The target is a phage portal protein from Paenibacillaceae, or possibly one domain of it. The binding site spans two strands, the lysine-bearing loop between them and neighboring helices.

Target sequence: MSEFLTMEEFLTMNTQAEEKGEWDWKRNKVKLPIRSVPGDVYYKTRKNAIKVSVTGKKSKAERKVDFDDLRYKAEIIIAGIDTERTNFRIDSQQVLAKFGKIAAIDVVPCIFRPNEIDSLFEAIAEISDFAEDEEAEEAVKNS

The starting design is a 65-residue minibinder with two helices: SDEEDERLKEEMRKDIFEQADRTVERFRREMARTGGDPKRPERFLEALLAVLREAADEAIAAFFR

Predicted complex (target, then binder):
């Protein structure tokens, strides 16, 4: 059942690496369509949330490590809303203006309660892991 | 001296990684509270520590330039 993947087979196969899911927003009795977030986006959001600095005099230099976990979760949530299945955009000017914010990541905690942020982030992370695993399994089967 | 500088760099790395461990442990507790895949906190921790180590080396190198 296996043969080595050809470029022609790759180009004609379903290349939808993206997984799709739903998150149940129980408080408002609606569902949000969500999508997997690729690893390069996760890498960038980790870098955006990390701050490491070394400042001051050599032998007395201060070392500071910060991780902005709300920013990290918010960026993943924004990326994980499936804009192919909804016109809702956290980063739209209409939404930003509604909450008086300039940056979309600052709107996320205005829209969602802390437990909702955690739940939505986890749902997106779960389908992101599944998408990565399924893609690897398909490559092994086709090789 | 170069020997003193290398000792300071290693001390800084150790200190930064200790601070990073505390930060990551906080995030691990929050992820565990929400449930889900029990392996995801470990995968996240590994990926985060890798990025933190890269950032630490960059910050230390910049400080000694």
């Amino acid at each position: 059942m296996s043969e080595f993947l050809t470029m022609e087979e790759f180009l004609t196969m379903n290349t939808q690496a993206e997984e799709k899911g739903e998150w149940d927003w129980k408080r408002n009795k609606v569902k949000l369509p969500i999508r997997s977030v690729p690893g390069d986006v996760y890498y960038k959001t980790r870098k955006n949330a990390i701050k490491v600095s070394v400042t001051g005099k050599k032998s007395k230099a201060e070392r500071k490590v910060d991780f902005d976990d709300l920013r990290y979760k918010a960026e993943i949530i924004i990326a994980g809303i499936d804009t192919e299945r909804t016109n809702f955009r956290i980063d739209s000017q209409q939404v930003l203006a509604k909450f008086g914010k300039i940056a979309a990541i600052d709107v996320v905690p205005c829209i969602f309660r802390p437990n909702e942020i955690d739940s939505l982030f986890e749902a997106i992370a779960e389908i992101s892991d599944f998408a990565e695993d399924e893609e690897a399994e398909e490559a092994v089967k086709n090789s | 001296s170069d020997e003193e500088d290398e000792r300071l760099k290693e001390e800084m790395r150790k200190d930064i990684f200790e601070q990073a461990d505390r930060t990551v442990e906080r995030f691990r507790r929050e992820m565990a509270r929400t449930g889900g895949d029990p392996k995801r906190p470990e995968r996240f921790l590994e990926a985060l520590l890798a990025v933190l180590r890269e950032a630490a080396d960059e910050a230390i190198a910049a400080f000694f330039r």

All structures and outcomes here come from computation, and none has been measured. Each trial is compared with the parent, the best design so far.

What does A47Q do in the binder's second helix?

Result: Predicted binding is about the same. Alanine only grazes target R46, while glutamine hydrogen-bonds to it. Losses elsewhere, including a salt bridge to target K73, may offset that bond. The starting design remains the parent.

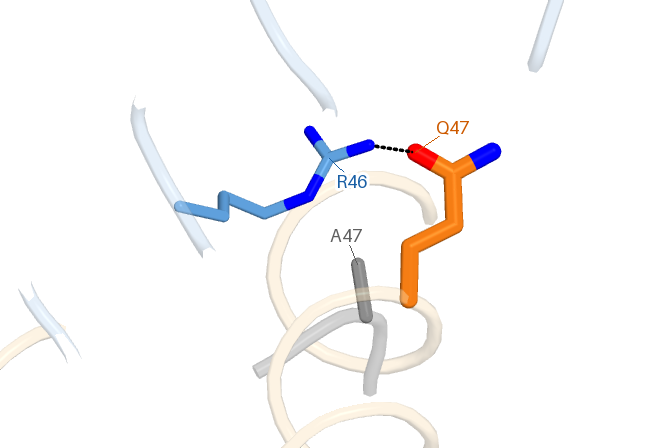
A47Q beside target R46, with the old side chain gray, the new one orange and target residues blue. Throughout, dashed lines are the polar contacts of just the one model drawn; the description keeps to bonds found in a majority of the models.

How does D15K/I16V fare in the first helix?

Result: The pair is computed to be neutral and is not kept. Lysine replaces a salt bridge to target R63 with a like-charge contact, and the shorter valine retains R63 but loses target V52 and V65. A new salt bridge from binder R26 to target D66 may compensate.

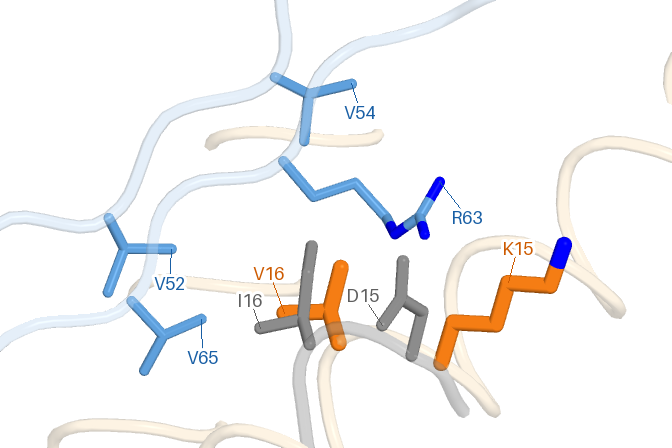
D15K/I16V with target V52, V54, R63 and V65.

What about T23V, farther along that helix?

Result: Predicted binding hardly changes, so the parent stays. Exchanging a hydroxyl for a methyl moves the contact from target F67 to V65, apparently an even trade between hydrophobic neighbors.

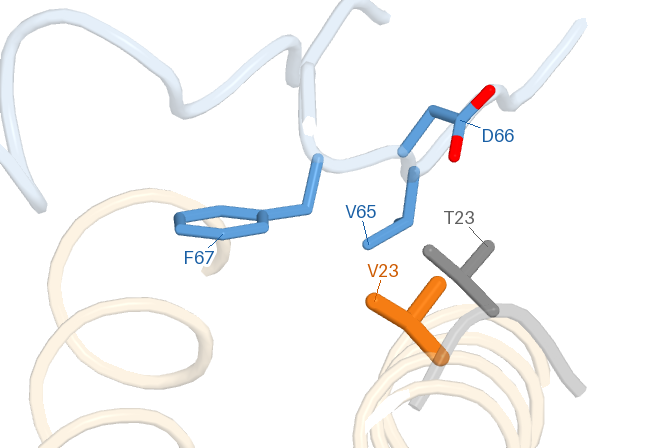
T23V with target V65, D66 and F67.

What happens with M12W/L48K, one substitution in each helix?

Result: The computed effect is neutral, and neither is kept. Tryptophan adds target A61 to methionine's contacts with V54 and R63. Lysine trades target F67 for Y72 and brings its positive charge near target R46. The binder also shifts, and the individual effects cannot be separated.

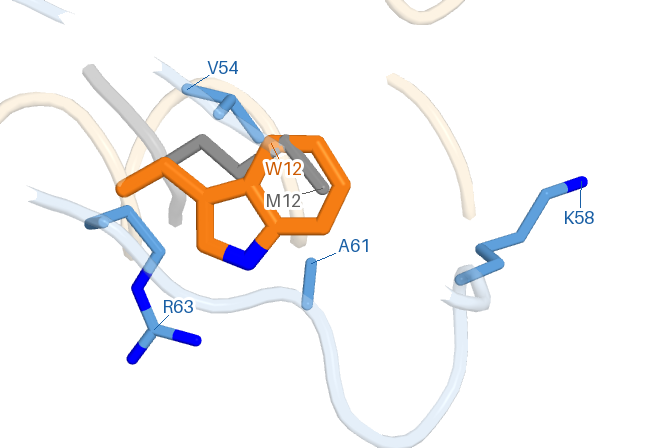
M12W with target V54, K58, A61 and R63.

What does F63E do near the binder's C-terminus?

Result: Predicted binding is far weaker, and the parent stands. Phenylalanine lies against target V54, T55, G56, K58 and A61, where strand meets loop. With glutamate, the binder cannot be placed reliably. A carboxylate may suit this patch poorly despite the nearby lysines.

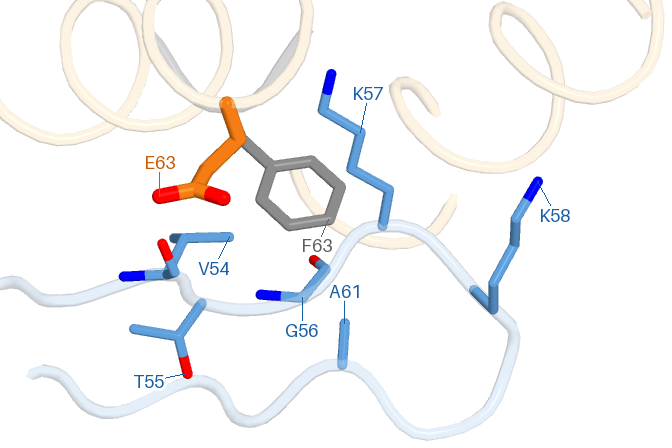
F63E with target V54 through K58 and A61.

How does F27L fare in the first helix?

Result: It is computed to be favorable and becomes the parent. Leucine keeps target F67 and D69 while giving up Y72 and F121. Binder T23 gains a hydrogen bond to the backbone of target V65, and binder R26 a salt bridge to target D66. The smaller side chain may let the helix settle against the strand.

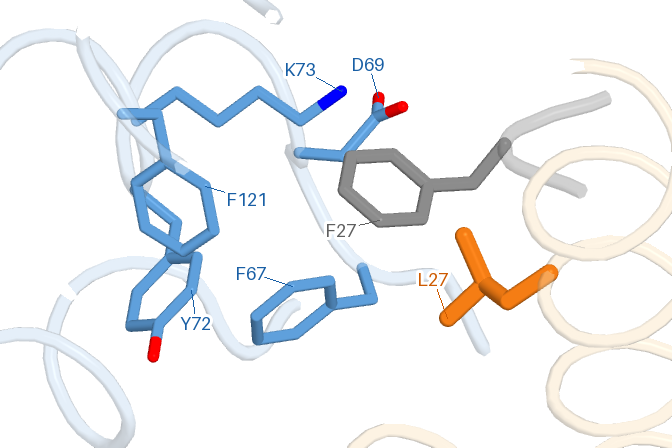
F27L with target F67, D69, Y72, K73 and F121.

What follows from F63G?

Result: This is computed to be strongly unfavorable and is dropped. The ring that covered target V54 and the adjoining loop is gone, and no dependable binding arrangement emerges. Glycine offers no side chain for packing and may loosen the helix end.

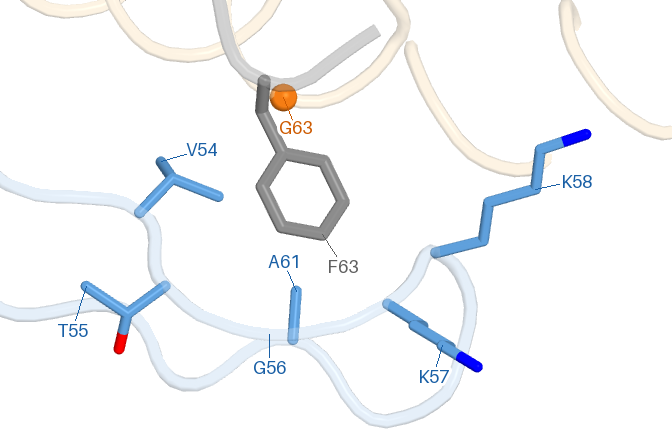
F63G with target V54 through K58 and A61.

And F64Q, next door?

Result: Predicted binding is much weaker, so phenylalanine stays. Its ring rests on target K58, whereas glutamine finds no lasting partner, and binder F63 also loses target T55. The ring plausibly provides a nonpolar surface for lysine's hydrocarbon stem.

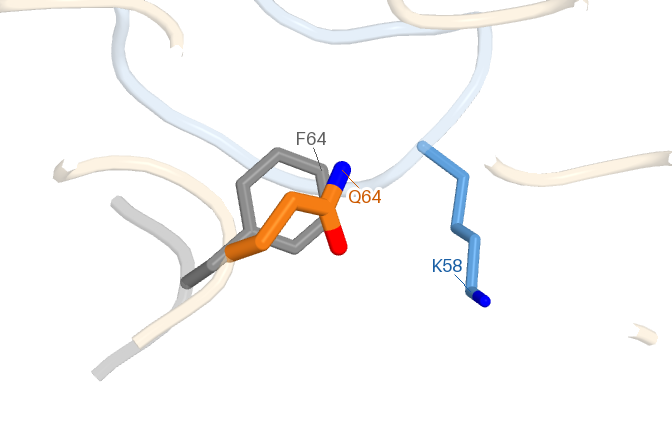
F64Q beside target K58.

What does E30Y do late in the first helix?

Result: It is computed to be highly unfavorable and is discarded. Glutamate sits near the like-charged target D69, yet tyrosine makes no consistent contact in its place. Binder Q19 and T23 lose hydrogen bonds to the target backbone, suggesting a disturbed fit along the strand.

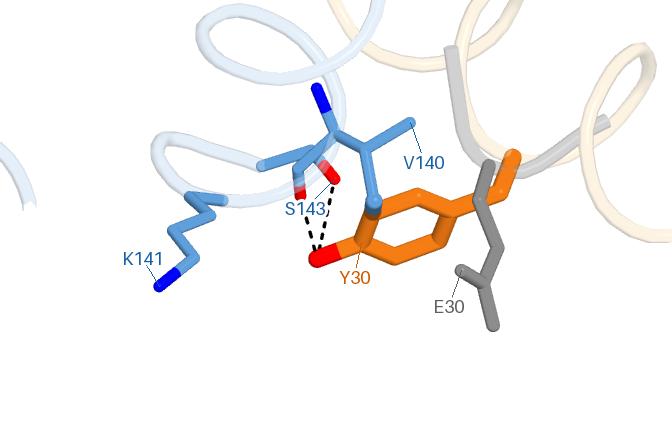
E30Y, with the old binder laid onto the new pose and target V140, K141 and S143 drawn.

What about the combination E30Y/F64Y?

Result: Predicted binding is far weaker, leaving the parent in place. The original residues sit by target D69 and K58, respectively, but the variant's placement is too uncertain to assign contacts. Since E30Y alone is already costly, this says little about F64Y.

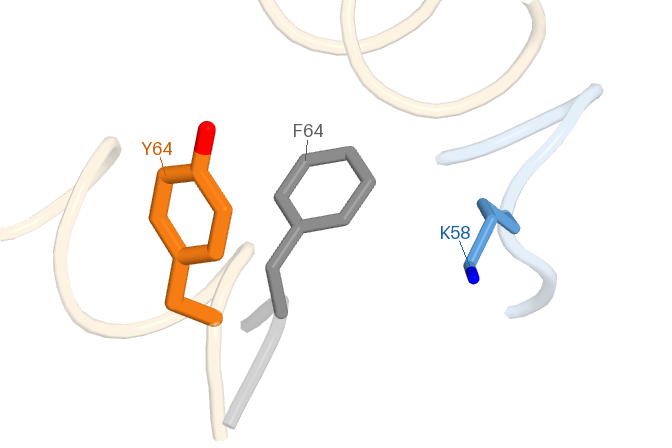
F64Y near target K58, with the variant laid onto the earlier design's pose.

How does M12D fare in the first helix?

Result: The substitution is computed to be very unfavorable and is rejected. Methionine nestles against target V54 and R63, while the aspartate variant has no reliable placement. Given the tolerance of tryptophan in M12W/L48K, nonpolar bulk seems more useful here than a charge opposite to arginine's.

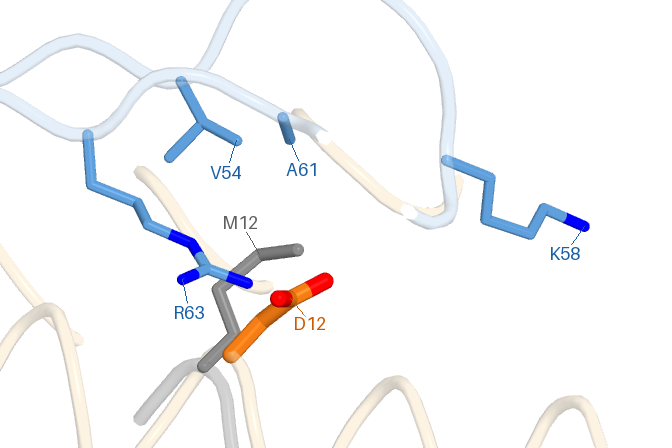
M12D laid onto the earlier design's pose, with target V54, K58, A61 and R63.

What does I16M do, one turn along?

Result: Predicted binding is far stronger, and this variant becomes the parent. Methionine keeps isoleucine's contacts with target R63 and V65 and also reaches V54. Its longer, flexible chain appears to span the two strands better.

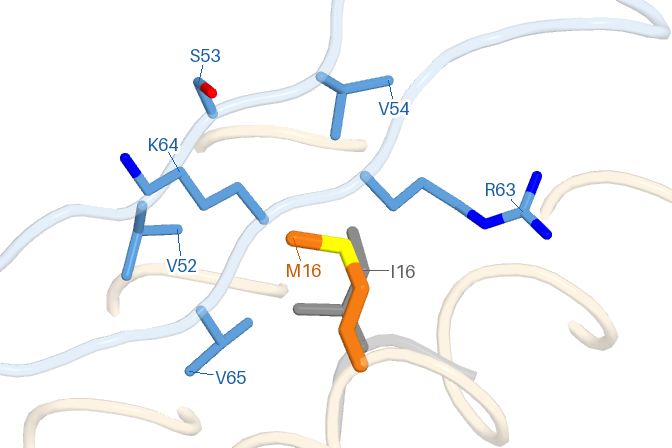
I16M with target V52 through V54 and R63 through V65.

What does L48K do by itself in the second helix?

Result: It is computed to be unfavorable, so leucine stays. Leucine touches target R46 and F67, while lysine touches F67 and Y72 and forms a salt bridge with target D69. Binder R26 loses its own bridge to D69, suggesting competition. The neutral M12W/L48K trial also lost that bridge, so the cost may depend on the surrounding sequence.

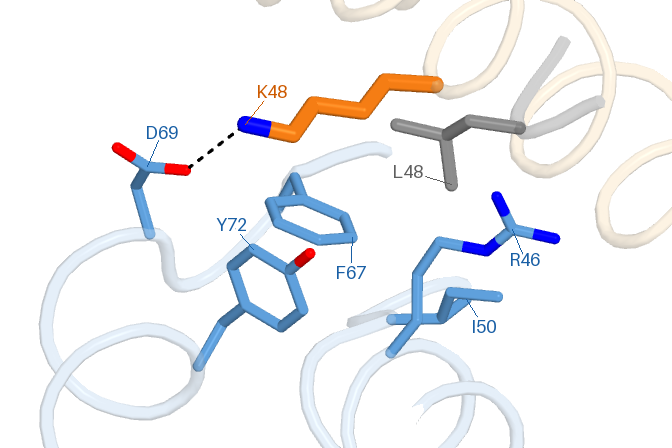
L48K with target R46, I50, F67, D69 and Y72.

How does P41K/V51D fare in the same helix?

Result: Predicted binding is stronger, and both substitutions carry forward. Valine rests on target I50, whereas aspartate forms salt bridges with target R46 and K47, and binder E54 also pairs with K47. Lysine only brushes target E122, though replacing a proline with no stable contact may steady the helix. Neither substitution can be credited alone.

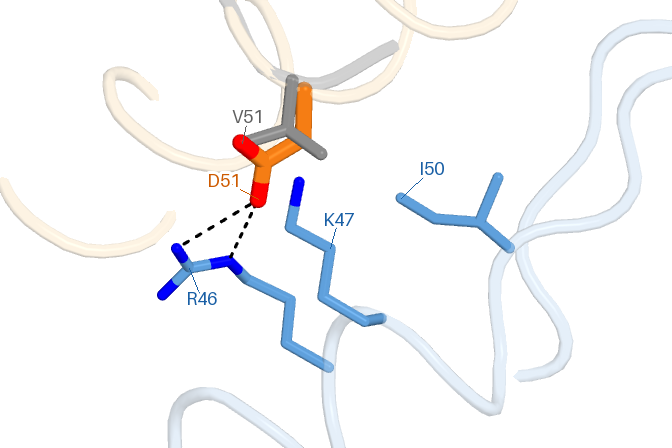
V51D with target R46, K47 and I50.

What about G35D in the binder's connecting loop?

Result: Predicted binding is essentially unchanged, and the parent stays. Both glycine and aspartate scarcely reach target E122, probably leaving little to gain or lose.

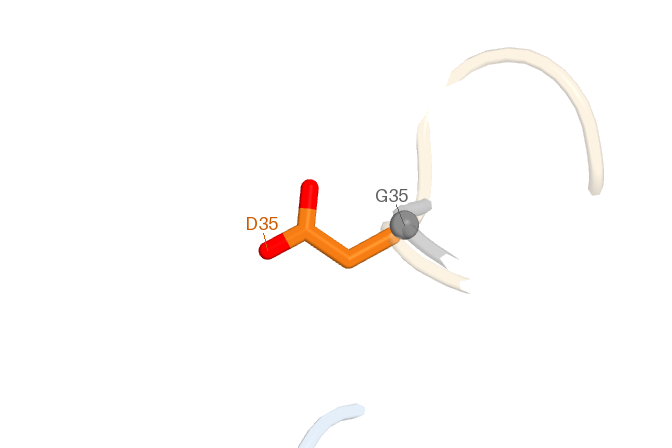
G35D, with no target residue close enough to draw.

What happens with A55S/F63A in the second helix?

Result: The pair is computed to be neutral and is set aside. Serine preserves the contact with target V52. Alanine at binder position 63 loses the loop but retains target V54. New contacts from binder M12 to target K58 and binder A59 to target V54 may compensate.

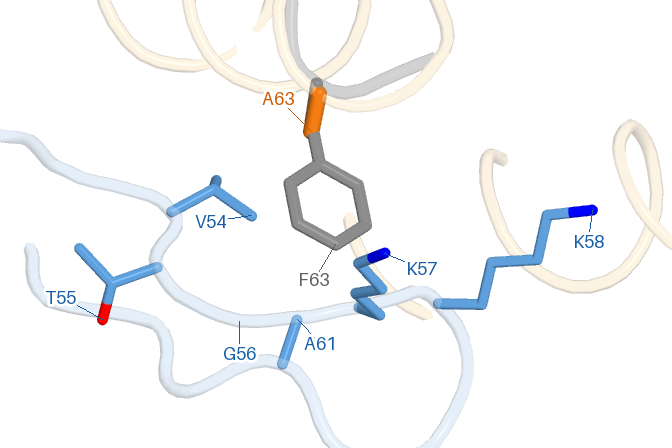
F63A with target V54 through K58 and A61.

How does T23V behave in the current parent?

Result: There is little change in predicted binding, and threonine stays. Valine still touches target D66 but cannot hydrogen-bond to the backbone of target V65, so that bond alone seems dispensable.

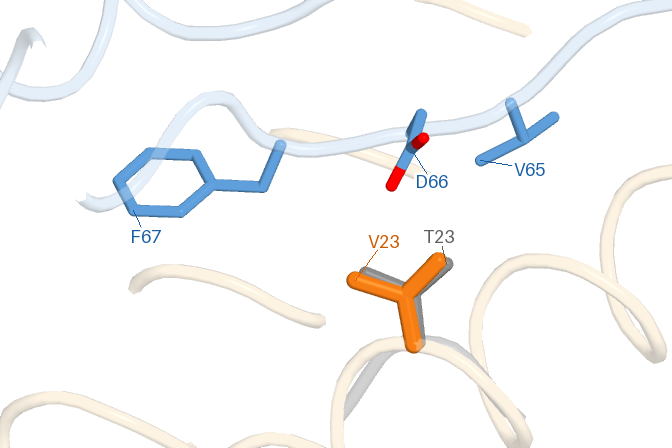
T23V with target V65, D66 and F67.

What does L48F do?

Result: It is computed to be strongly unfavorable and is not kept. Phenylalanine retains target R46 and F67 but loses I50, while binder L27 and F44 lose contact with target D69 and F67, respectively. The rigid ring may disrupt packing that accommodates leucine.

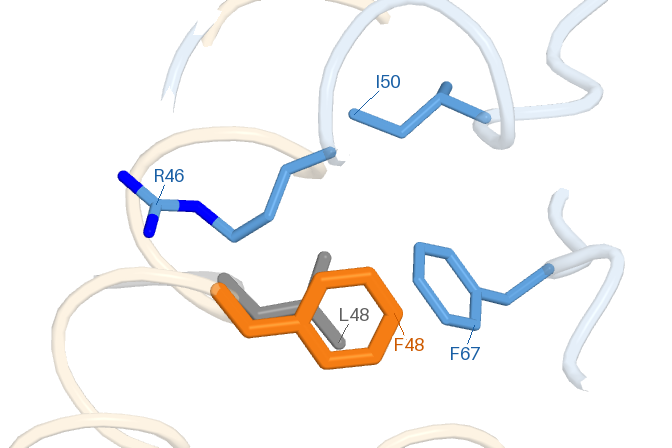
L48F with target R46, I50 and F67.

What does F63A do alone?

Result: Predicted binding is about level, so the parent is retained. Of the ring's contacts, alanine keeps only target V54, while binder L8 gains target S59. Unlike glycine or glutamate, alanine offers a nonpolar side chain, which may suffice. Those substitutions were made in earlier parents, however, so the rest of the interface could also explain the difference.

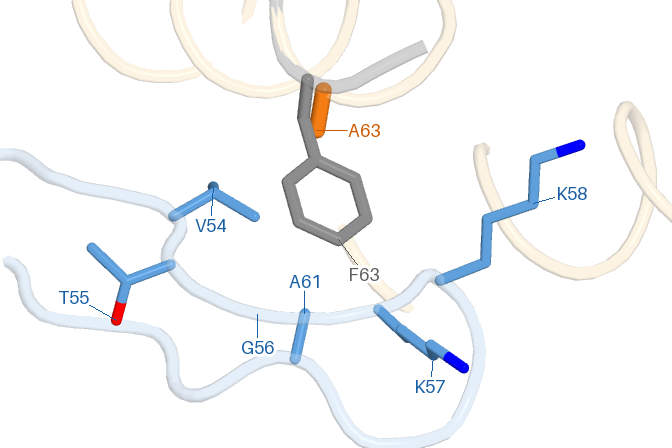
F63A beside target V54 through K58 and A61.

The best design overall carries I16M/F27L/P41K/V51D, with a confidently modelled interface and far stronger predicted binding than the start: SDEEDERLKEEMRKDMFEQADRTVERLRREMARTGGDPKRKERFLEALLADLREAADEAIAAFFR

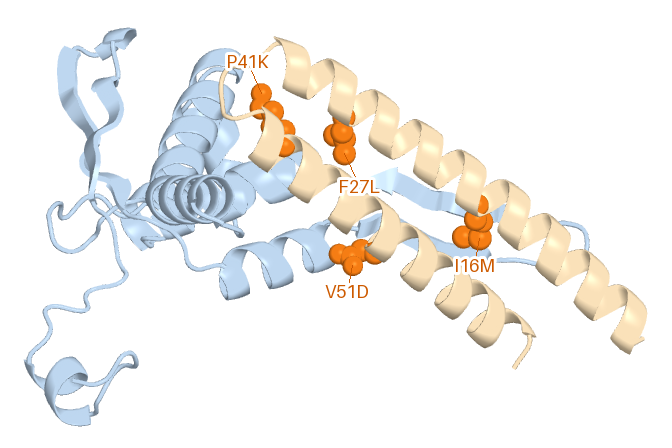
The final complex, with the target pale blue, the binder pale orange and side chains that differ from the start as orange spheres.

Against this target, the predictions favor nonpolar side chains of suitable shape along the strands: methionine at binder positions 12 and 16 over target V54 and R63, and leucine rather than phenylalanine at 27 and 48 around target F67. Polar contacts border this core, with binder Q19 bonding to the strand backbone and binder R26 pairing with target D66 and D69. Aspartate at binder position 51, facing target R46 and K47, is favored together with lysine at 41.

At the target's loop, the predictions favor phenylalanine at binder position 64 and accept phenylalanine or, in the best design, alanine at 63. Binder positions 23, 35 and 47 tolerate the substitutions tried. The choices computed to be unfavorable are aspartate at 12, tyrosine at 30, phenylalanine or a lone lysine substitution at 48, glutamate or glycine at 63, and glutamine at 64.